Antibody Fv variants against a Bacillales glutaredoxin domain-containing protein

The binder covered a helical face of a glutaredoxin domain-containing protein from Bacillales, along with neighboring loop and strand residues. This surface combined exposed proline, leucine and tryptophan side chains with charged lysines and glutamates.

Target sequence: MKLYTKTICPKCLWVKSELENAGLAADLVNIDHDEEAKQAIVNAGFLSVPVLEADGKMIGDVKEIVSHIELIAQ

Starting Fv: VH: EVQLVQSGAEVKKPGESLKISCKGSGYTFTKYLTGWVRQMPGKGLEWMGIILTDNSITRYSPSFQGQVTISADKSITTAYLQWSSLKASDTAMYYCARIRITNFSLAVDLWGQGTLVTVSS VL: DIVMTQTPLSSPVTLGQPASISCRSSQSLQDTNGRNYLSWLQQRPGQPPRLLIYEASNRFSGVPDRFSGSGAGTDFTLKISRVEAEDVGVYYCMQLRFLSYTFGGGTKVEIK

This is the structural model for those sequences.
Amino acid sequence: MKLYTKTICPKCLWVKSELENAGLAADLVNIDHDEEAKQAIVNAGFLSVPVLEADGKMIGDVKEIVSHIELIAQ
Amino acid sequence: EVQLVQSGAEVKKPGESLKISCKGSGYTFTKYLTGWVRQMPGKGLEWMGIILTDNSITRYSPSFQGQVTISADKSITTAYLQWSSLKASDTAMYYCARIRITNFSLAVDLWGQGTLVTVSS
Amino acid sequence: DIVMTQTPLSSPVTLGQPASISCRSSQSLQDTNGRNYLSWLQQRPGQPPRLLIYEASNRFSGVPDRFSGSGAGTDFTLKISRVEAEDVGVYYCMQLRFLSYTFGGGTKVEIK
Repeated sequence: MKLYTKTICPKCLWVKSELENAGLAADLVNIDHDEEAKQAIVNAGFLSVPVLEADGKMIGDVKEIVSHIELIAQ
Repeated sequence: EVQLVQSGAEVKKPGESLKISCKGSGYTFTKYLTGWVRQMPGKGLEWMGIILTDNSITRYSPSFQGQVTISADKSITTAYLQWSSLKASDTAMYYCARIRITNFSLAVDLWGQGTLVTVSS
Repeated sequence: DIVMTQTPLSSPVTLGQPASISCRSSQSLQDTNGRNYLSWLQQRPGQPPRLLIYEASNRFSGVPDRFSGSGAGTDFTLKISRVEAEDVGVYYCMQLRFLSYTFGGGTKVEIK
């Protein structure tokens, strides 16, 4: 899994904490330093971080990401 | 000046409700997380819960889940801690705290002055 | 919840002598990127807590260099190289890897 982030992003920390609590890990991709990654989420229709990429799908919005993490952790 | 200012001390009776406040000043409130900490008389620190102030998503420590409500009003840069029915065991000092995040480096870098809550018959 | 165990519970120290405080966590506080989510806080008598050390070893701004932190994973140490009168208080470790965050039980440093 990948988690698209920015340098200052409280919402991204929240998602990372939810992953840690679930015993899951994601590669953190900071879009402030990766233009290709930034373009990838923009092309998928996302204007902001966090974005979780899992199984070829991108999920935005903190509540939707947390719900997905909870489903995986079952 | 960058600060967290909490509401004043409270003297209450069991069964009464209470809402205490924590106002952040001098910083962009929604770029930080805010948490609440209890310290019972003569005891250590206990983490109560945390709020993501931009969208009000909360996470409580298990022993506080269902016992208190944490909320925020970002338009006035204020976090709240509230009880619907106080108990004598709620007598404690309550601190709010700010969590700074930079590239997942965390620091609880700012603390409120504390609000003493006394609950007695 | 992650249990944080501090030793000693009390550390009476002669002025100018070193103090050492241990903190052990029930799980590793080191994430997959090598960050150790362990902070040290100081609470002077009658005051709110303040941050001394974050990420196990980084001194927070304005904290004197007589305070140092070390350790990784599950075992961490705070050292005060030469205790001063203003260092009297209770010291807490705090883990920030797992929500909900947890504190150690505290270590009281006092002048004997």

Nothing was measured experimentally: all structures and binding outcomes were computed predictions. Numbering is sequential along each chain and follows no antibody scheme. Binder residues are marked VH or VL, and unmarked residues belong to the target.

1. VH L52N + VH F104Y changed a CDR-H2 leucine that lay against target P10, K11 and W14, and a CDR-H3 phenylalanine that touched T5, C12, L13, K16 and L28. In this model, the pair appeared to leave the binder far worse at binding than the starting design. The variant could not be placed reliably on the target, so its contacts offered no explanation.

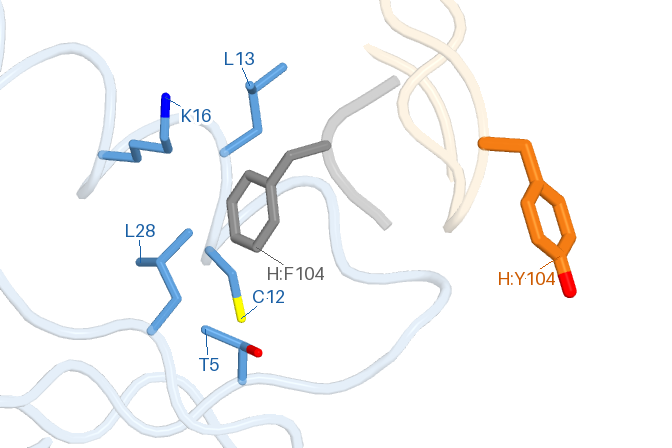
VH F104Y, laid onto the earlier design's pose, with the old side chain gray, the new one orange and target T5, C12, L13, K16 and L28 blue. Here and below, any dashes link polar atoms that lie close in one sampled model; the text follows the consensus of the predictions, so the two can differ.

2. VH L52I altered only the leucine that met P10, K11 and W14. Predicted binding strength seemed far lower than for the starting design. Again, no dependable binding geometry emerged. Since isoleucine is as large as leucine and similarly hydrophobic, side-chain shape probably mattered here.

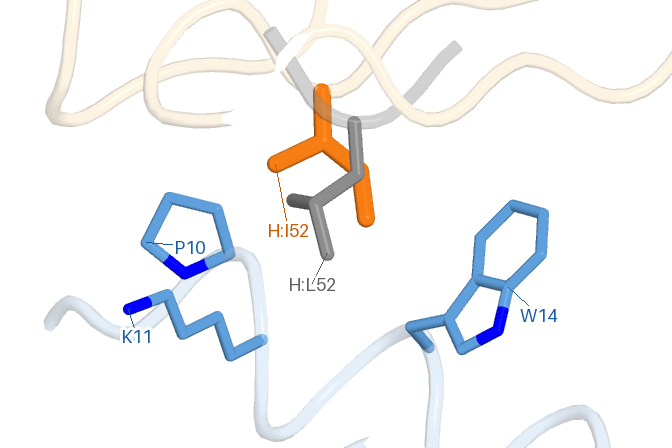
VH L52I with target P10, K11 and W14.

3. VH T102R replaced a CDR-H3 threonine that only grazed T7 in a target loop. In this variant, the modelled interaction was greatly strengthened, and it became the best design so far. The arginine rested against T7, and neighboring VH N103 gained packing there too. The longer side chain probably reached surface that threonine could not, and no salt bridge appeared.

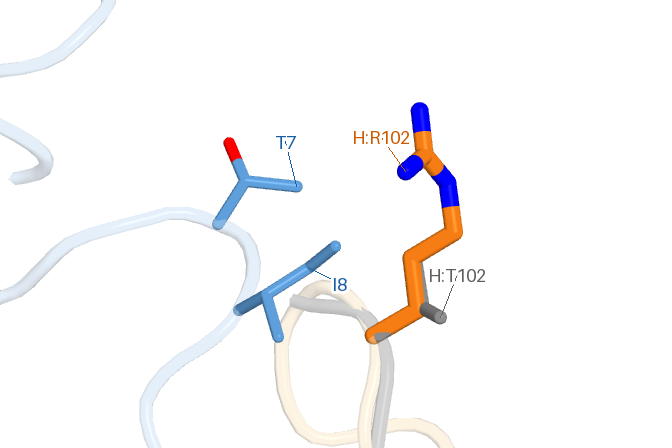
VH T102R with target T7 and I8.

4. VH K31E + VH I101T changed a CDR-H1 lysine touching I8 and a CDR-H3 isoleucine touching P10 and L13. The pair probably left the binder holding the target more tightly, by prediction, and both mutations were carried forward. The new residues kept the same partners. VH R102 added contact with I8, while VH N103 lost its packing against T7 and a hydrogen bond to N30. These mixed changes did not explain the gain, and neither mutation could be credited alone.

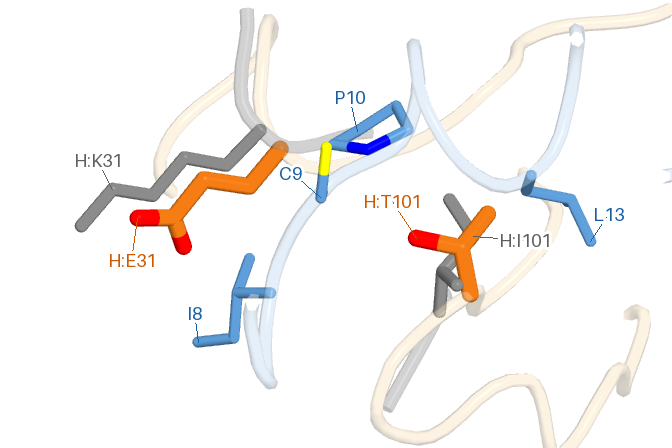
VH K31E + VH I101T with target I8, C9, P10 and L13.

5. VH F104M exchanged the ring lying against T5, C12, L13, K16 and L28 for a flexible chain. In the model, binding appeared no better or worse than for the best design so far, which was retained. Methionine touched all of those residues except T5, suggesting that this site did not require an aromatic ring.

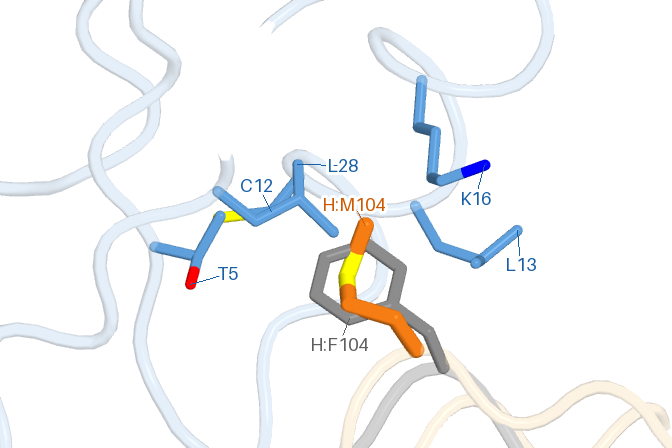
VH F104M with target T5, C12, L13, K16 and L28.

6. VH L33I + VL L99Y changed a CDR-H1 leucine on W14 and a CDR-L3 leucine that touched S17 and made a backbone hydrogen bond to N21. Computed binding strength seemed far lower than for the best design so far. The isoleucine left W14 for P10 and L13, and the tyrosine kept the backbone bond but lost S17. VH R59 gained a hydrogen bond to S17, while VH D54 stopped packing against K11. A poorer fit along the helix was a plausible cause, though either mutation could have been responsible.

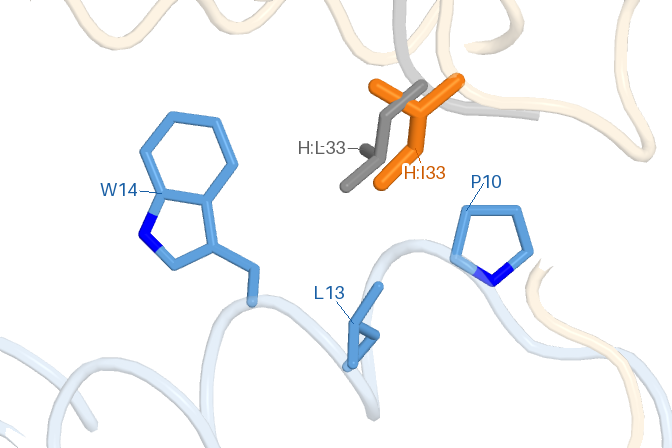
VH L33I with target P10, L13 and W14.

7. VH L52D + VH F104W replaced the leucine on P10, K11 and W14 and the phenylalanine on T5, C12, L13, K16 and L28. In this variant, the predicted interaction was greatly weakened. Tryptophan kept the phenylalanine's partners, while aspartate formed a salt bridge with K11 and touched W14 but lost P10. Elsewhere, VH L33 reached L13 and VH N55 reached K11. Given variant 2, losing the leucine was the likelier cause, although the pair did not isolate it.

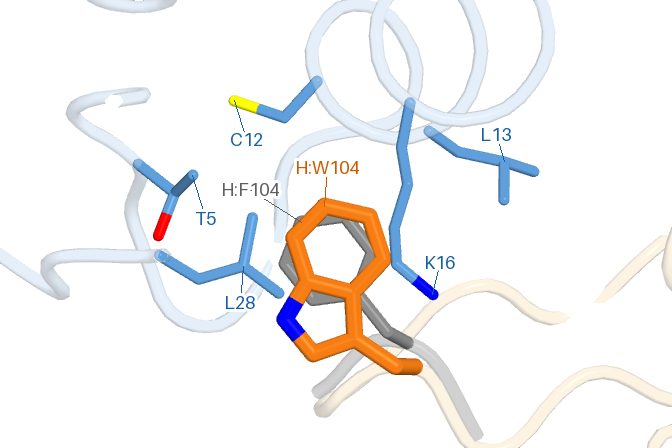
VH F104W with target T5, C12, L13, K16 and L28.

8. VH L52F put an aromatic ring in place of the same leucine on P10, K11 and W14. The prediction was that it probably left the binder attached far less tightly. Phenylalanine touched only W14. VH L33 shifted from W14 to L13, VH I50 also lost W14, and VH D54 lost its salt bridge with K11. The bulkier ring seemed to have displaced its neighbors from the target.

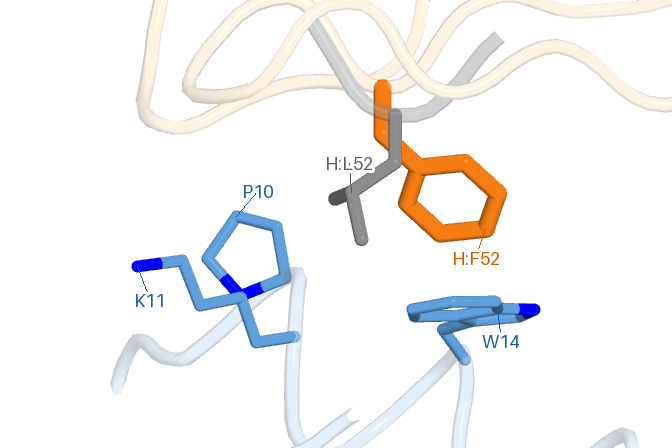
VH L52F with target P10, K11 and W14.

9. VH Y32I + VH R102M changed a CDR-H1 tyrosine that brushed P10 and the arginine lying on T7 and I8. In this model, the pair appeared to make the binder much worse at binding. Isoleucine made no consistent target contact, methionine kept only I8, and VH E31 moved from I8 to P10. Lost packing on T7 would fit variant 3, but removing the tyrosine may also have contributed.

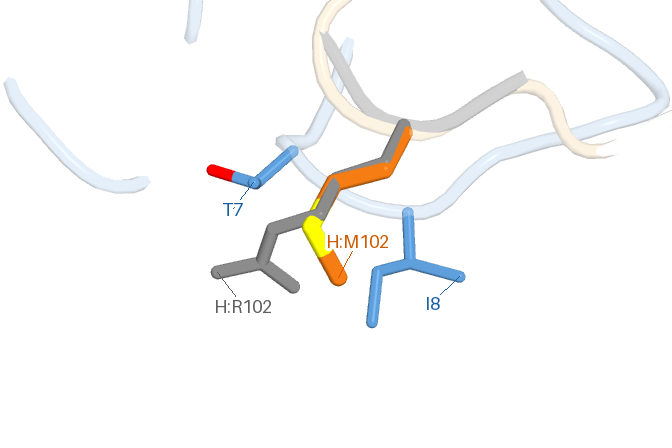
VH R102M with target T7 and I8.

10. VL Y37E replaced a CDR-L1 tyrosine that hydrogen-bonded to K16. Predicted binding strength seemed higher than for the best design so far, and the mutation was carried forward. The glutamate had no stable contact with the target, but VL D31 now packed against E20, and VL T32 gained hydrogen bonds to E20, including a backbone bond. The benefit was probably indirect, with CDR-L1 settling differently against the helix.

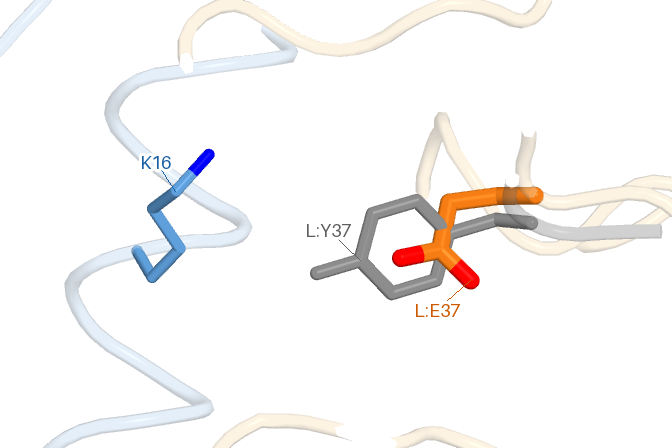
VL Y37E with target K16.

11. VL F98G removed a CDR-L3 ring that leaned on E20. In this variant, the computed interaction was roughly preserved, and the mutation was not kept. Glycine made a backbone hydrogen bond to N21 and VH L33 reached P10, while CDR-L1 lost some packing on E20, A25 and L28. The gains may have offset the losses, or the ring may have contributed little.

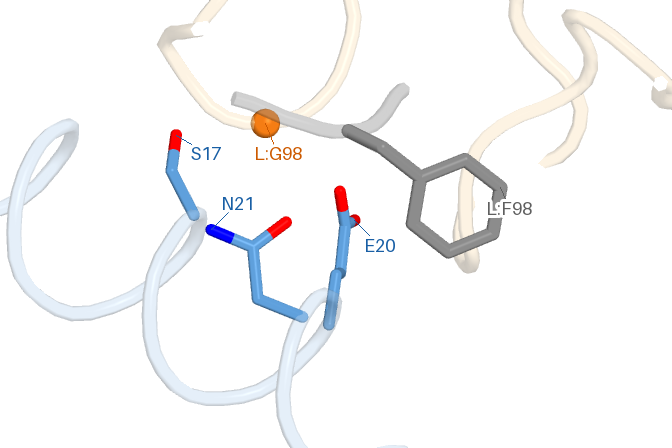
VL F98G with target S17, E20 and N21.

12. VL D31R reversed the charge of a CDR-L1 aspartate that formed a salt bridge with K16 and sat against the like-charged E20. As modelled, it probably left the binder binding less tightly. Arginine paired with E20 but put a positive charge near K16, and VL T32 lost its hydrogen bonds and packing with E20. The swap apparently traded one repulsion for another at the cost of the neighbor's contacts.

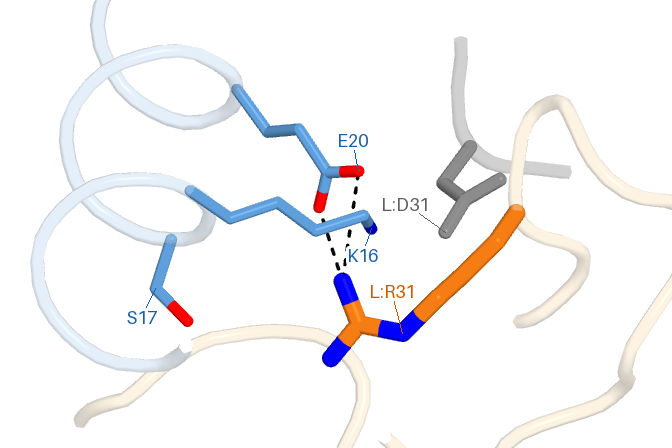
VL D31R with target K16, S17 and E20.

13. VH R59W replaced a CDR-H2 arginine that lay against W14 and formed a salt bridge with E18. In this model, the mutation appeared to leave the binder worse at binding. Tryptophan kept W14 but lost the salt bridge, and VH I57 lost V62, although VL N33 gained a hydrogen bond to the backbone of A26. The missing charge pair was the likely cost.

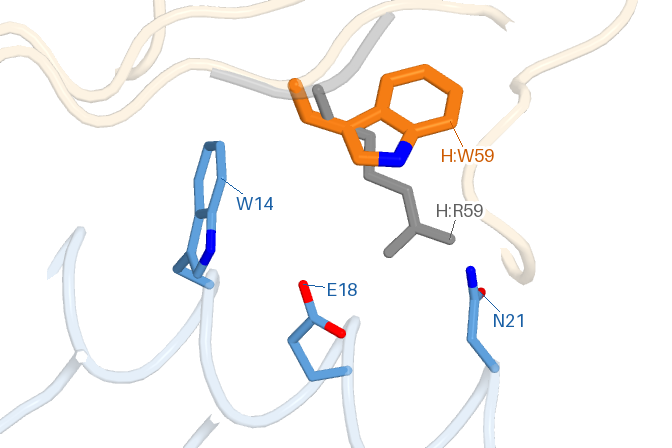
VH R59W with target W14, E18 and N21.

14. VH R59K substituted lysine for the same arginine at W14 and E18. Predicted binding strength seemed level with the best design so far, which stayed unchanged. Lysine kept both the packing and the salt bridge. Together with variant 13, this suggested that positive charge mattered more than which basic residue supplied it.

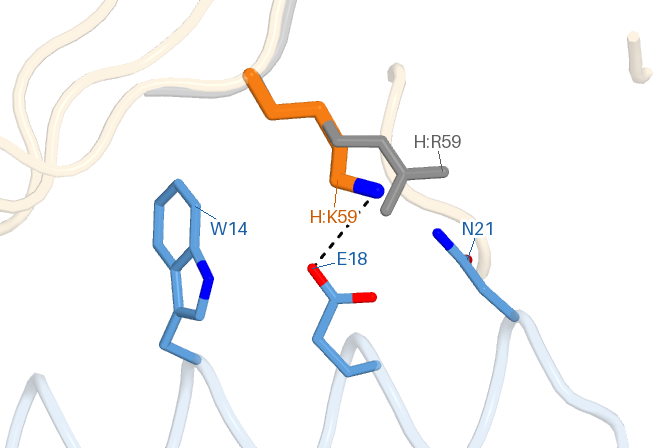
VH R59K with target W14, E18 and N21.

15. VH F104E put an acidic side chain where phenylalanine touched T5, C12, L13, K16 and L28. In this variant, the modelled interaction was about preserved, and phenylalanine was retained. Glutamate hydrogen-bonded to T5 and still rested on L13 and L28. VH L33 also reached P10, and VL N33 bonded to the A26 backbone. These additions may have compensated for the reduced packing.

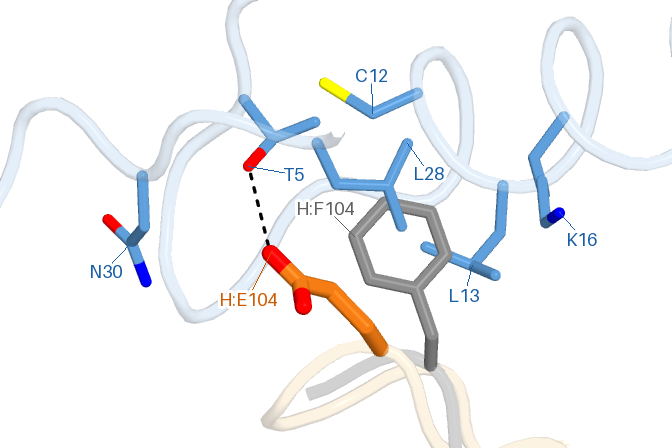
VH F104E with target T5, C12, L13, K16, L28 and N30.

16. VH N55D added a charge at a CDR-H2 position in only marginal contact with K11 and V62. By prediction, it probably left the binder binding just as tightly, and it was not adopted. Aspartate packed against K11 and formed a salt bridge with it. Among other shifts, VL R35 approached the like-charged K16 and VL L99 lost its backbone bond to N21. With VH D54 already paired to K11, another acid perhaps added little.

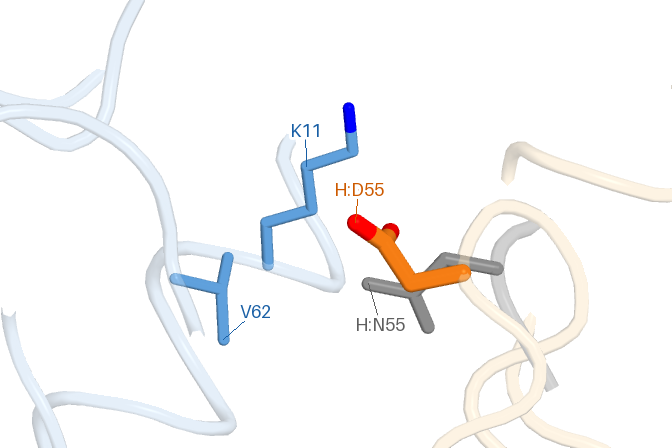
VH N55D with target K11 and V62.

17. VL N33W replaced a CDR-L1 asparagine that hydrogen-bonded to K16 and touched L28. In this model, the binder appeared no better or worse at binding, and asparagine stayed. Tryptophan lay against K16 and L28 without the hydrogen bond. Its CDR-L1 neighbors lost packing on E20 and A25, while VH L33 gained P10 and VL F98 gained N21. These changes plausibly cancelled out.

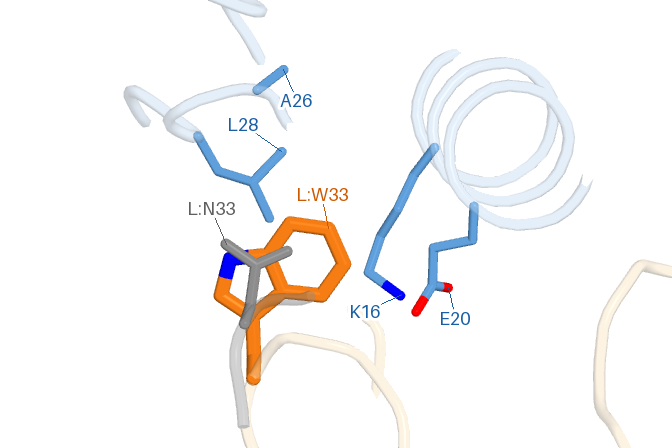
VL N33W with target K16, E20, A26 and L28.

The best design overall was variant 10, carrying VH K31E + VH I101T + VH T102R + VL Y37E. It was predicted to bind far better than the starting design, and its interface was modelled with confidence.

Final Fv: VH: EVQLVQSGAEVKKPGESLKISCKGSGYTFTEYLTGWVRQMPGKGLEWMGIILTDNSITRYSPSFQGQVTISADKSITTAYLQWSSLKASDTAMYYCARIRTRNFSLAVDLWGQGTLVTVSS VL: DIVMTQTPLSSPVTLGQPASISCRSSQSLQDTNGRNELSWLQQRPGQPPRLLIYEASNRFSGVPDRFSGSGAGTDFTLKISRVEAEDVGVYYCMQLRFLSYTFGGGTKVEIK

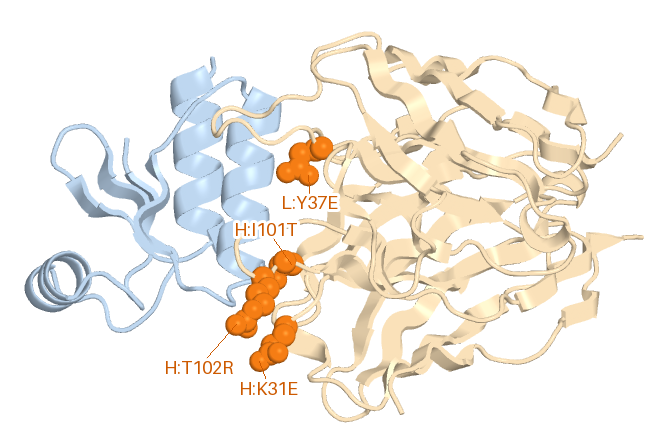
The whole final complex, with the target pale blue, the binder pale orange and side chains that differ from the start as orange spheres.

Against this target, the predictions favored hydrophobic side chains around W14, supplied by VH L33, VH I50, VH L52 and VH I57. Leucine was strongly preferred at VH 52, where it also covered P10 and K11. Around this core, the favored design paired VH D54 with K11 and VL R97 with E20, and had arginine or lysine at VH 59 for E18. In CDR-H3, arginine at VH 102 was favored against T7 and I8, while VH 104 accepted phenylalanine, methionine or glutamate, each touching L13 and L28. In CDR-L1, the predictions favored aspartate at VL 31 facing K16, hydrogen bonds from VL T32 to E20, and glutamate over tyrosine at VL 37.

The predictions argued against replacing VH L52, even with isoleucine, removing the charge at VH 59, or reversing it at VL 31. They also disfavored VH L33I + VL L99Y and VH Y32I + VH R102M as pairs. An extra salt bridge at VH 55 or a larger side chain at VL 33 brought no predicted gain.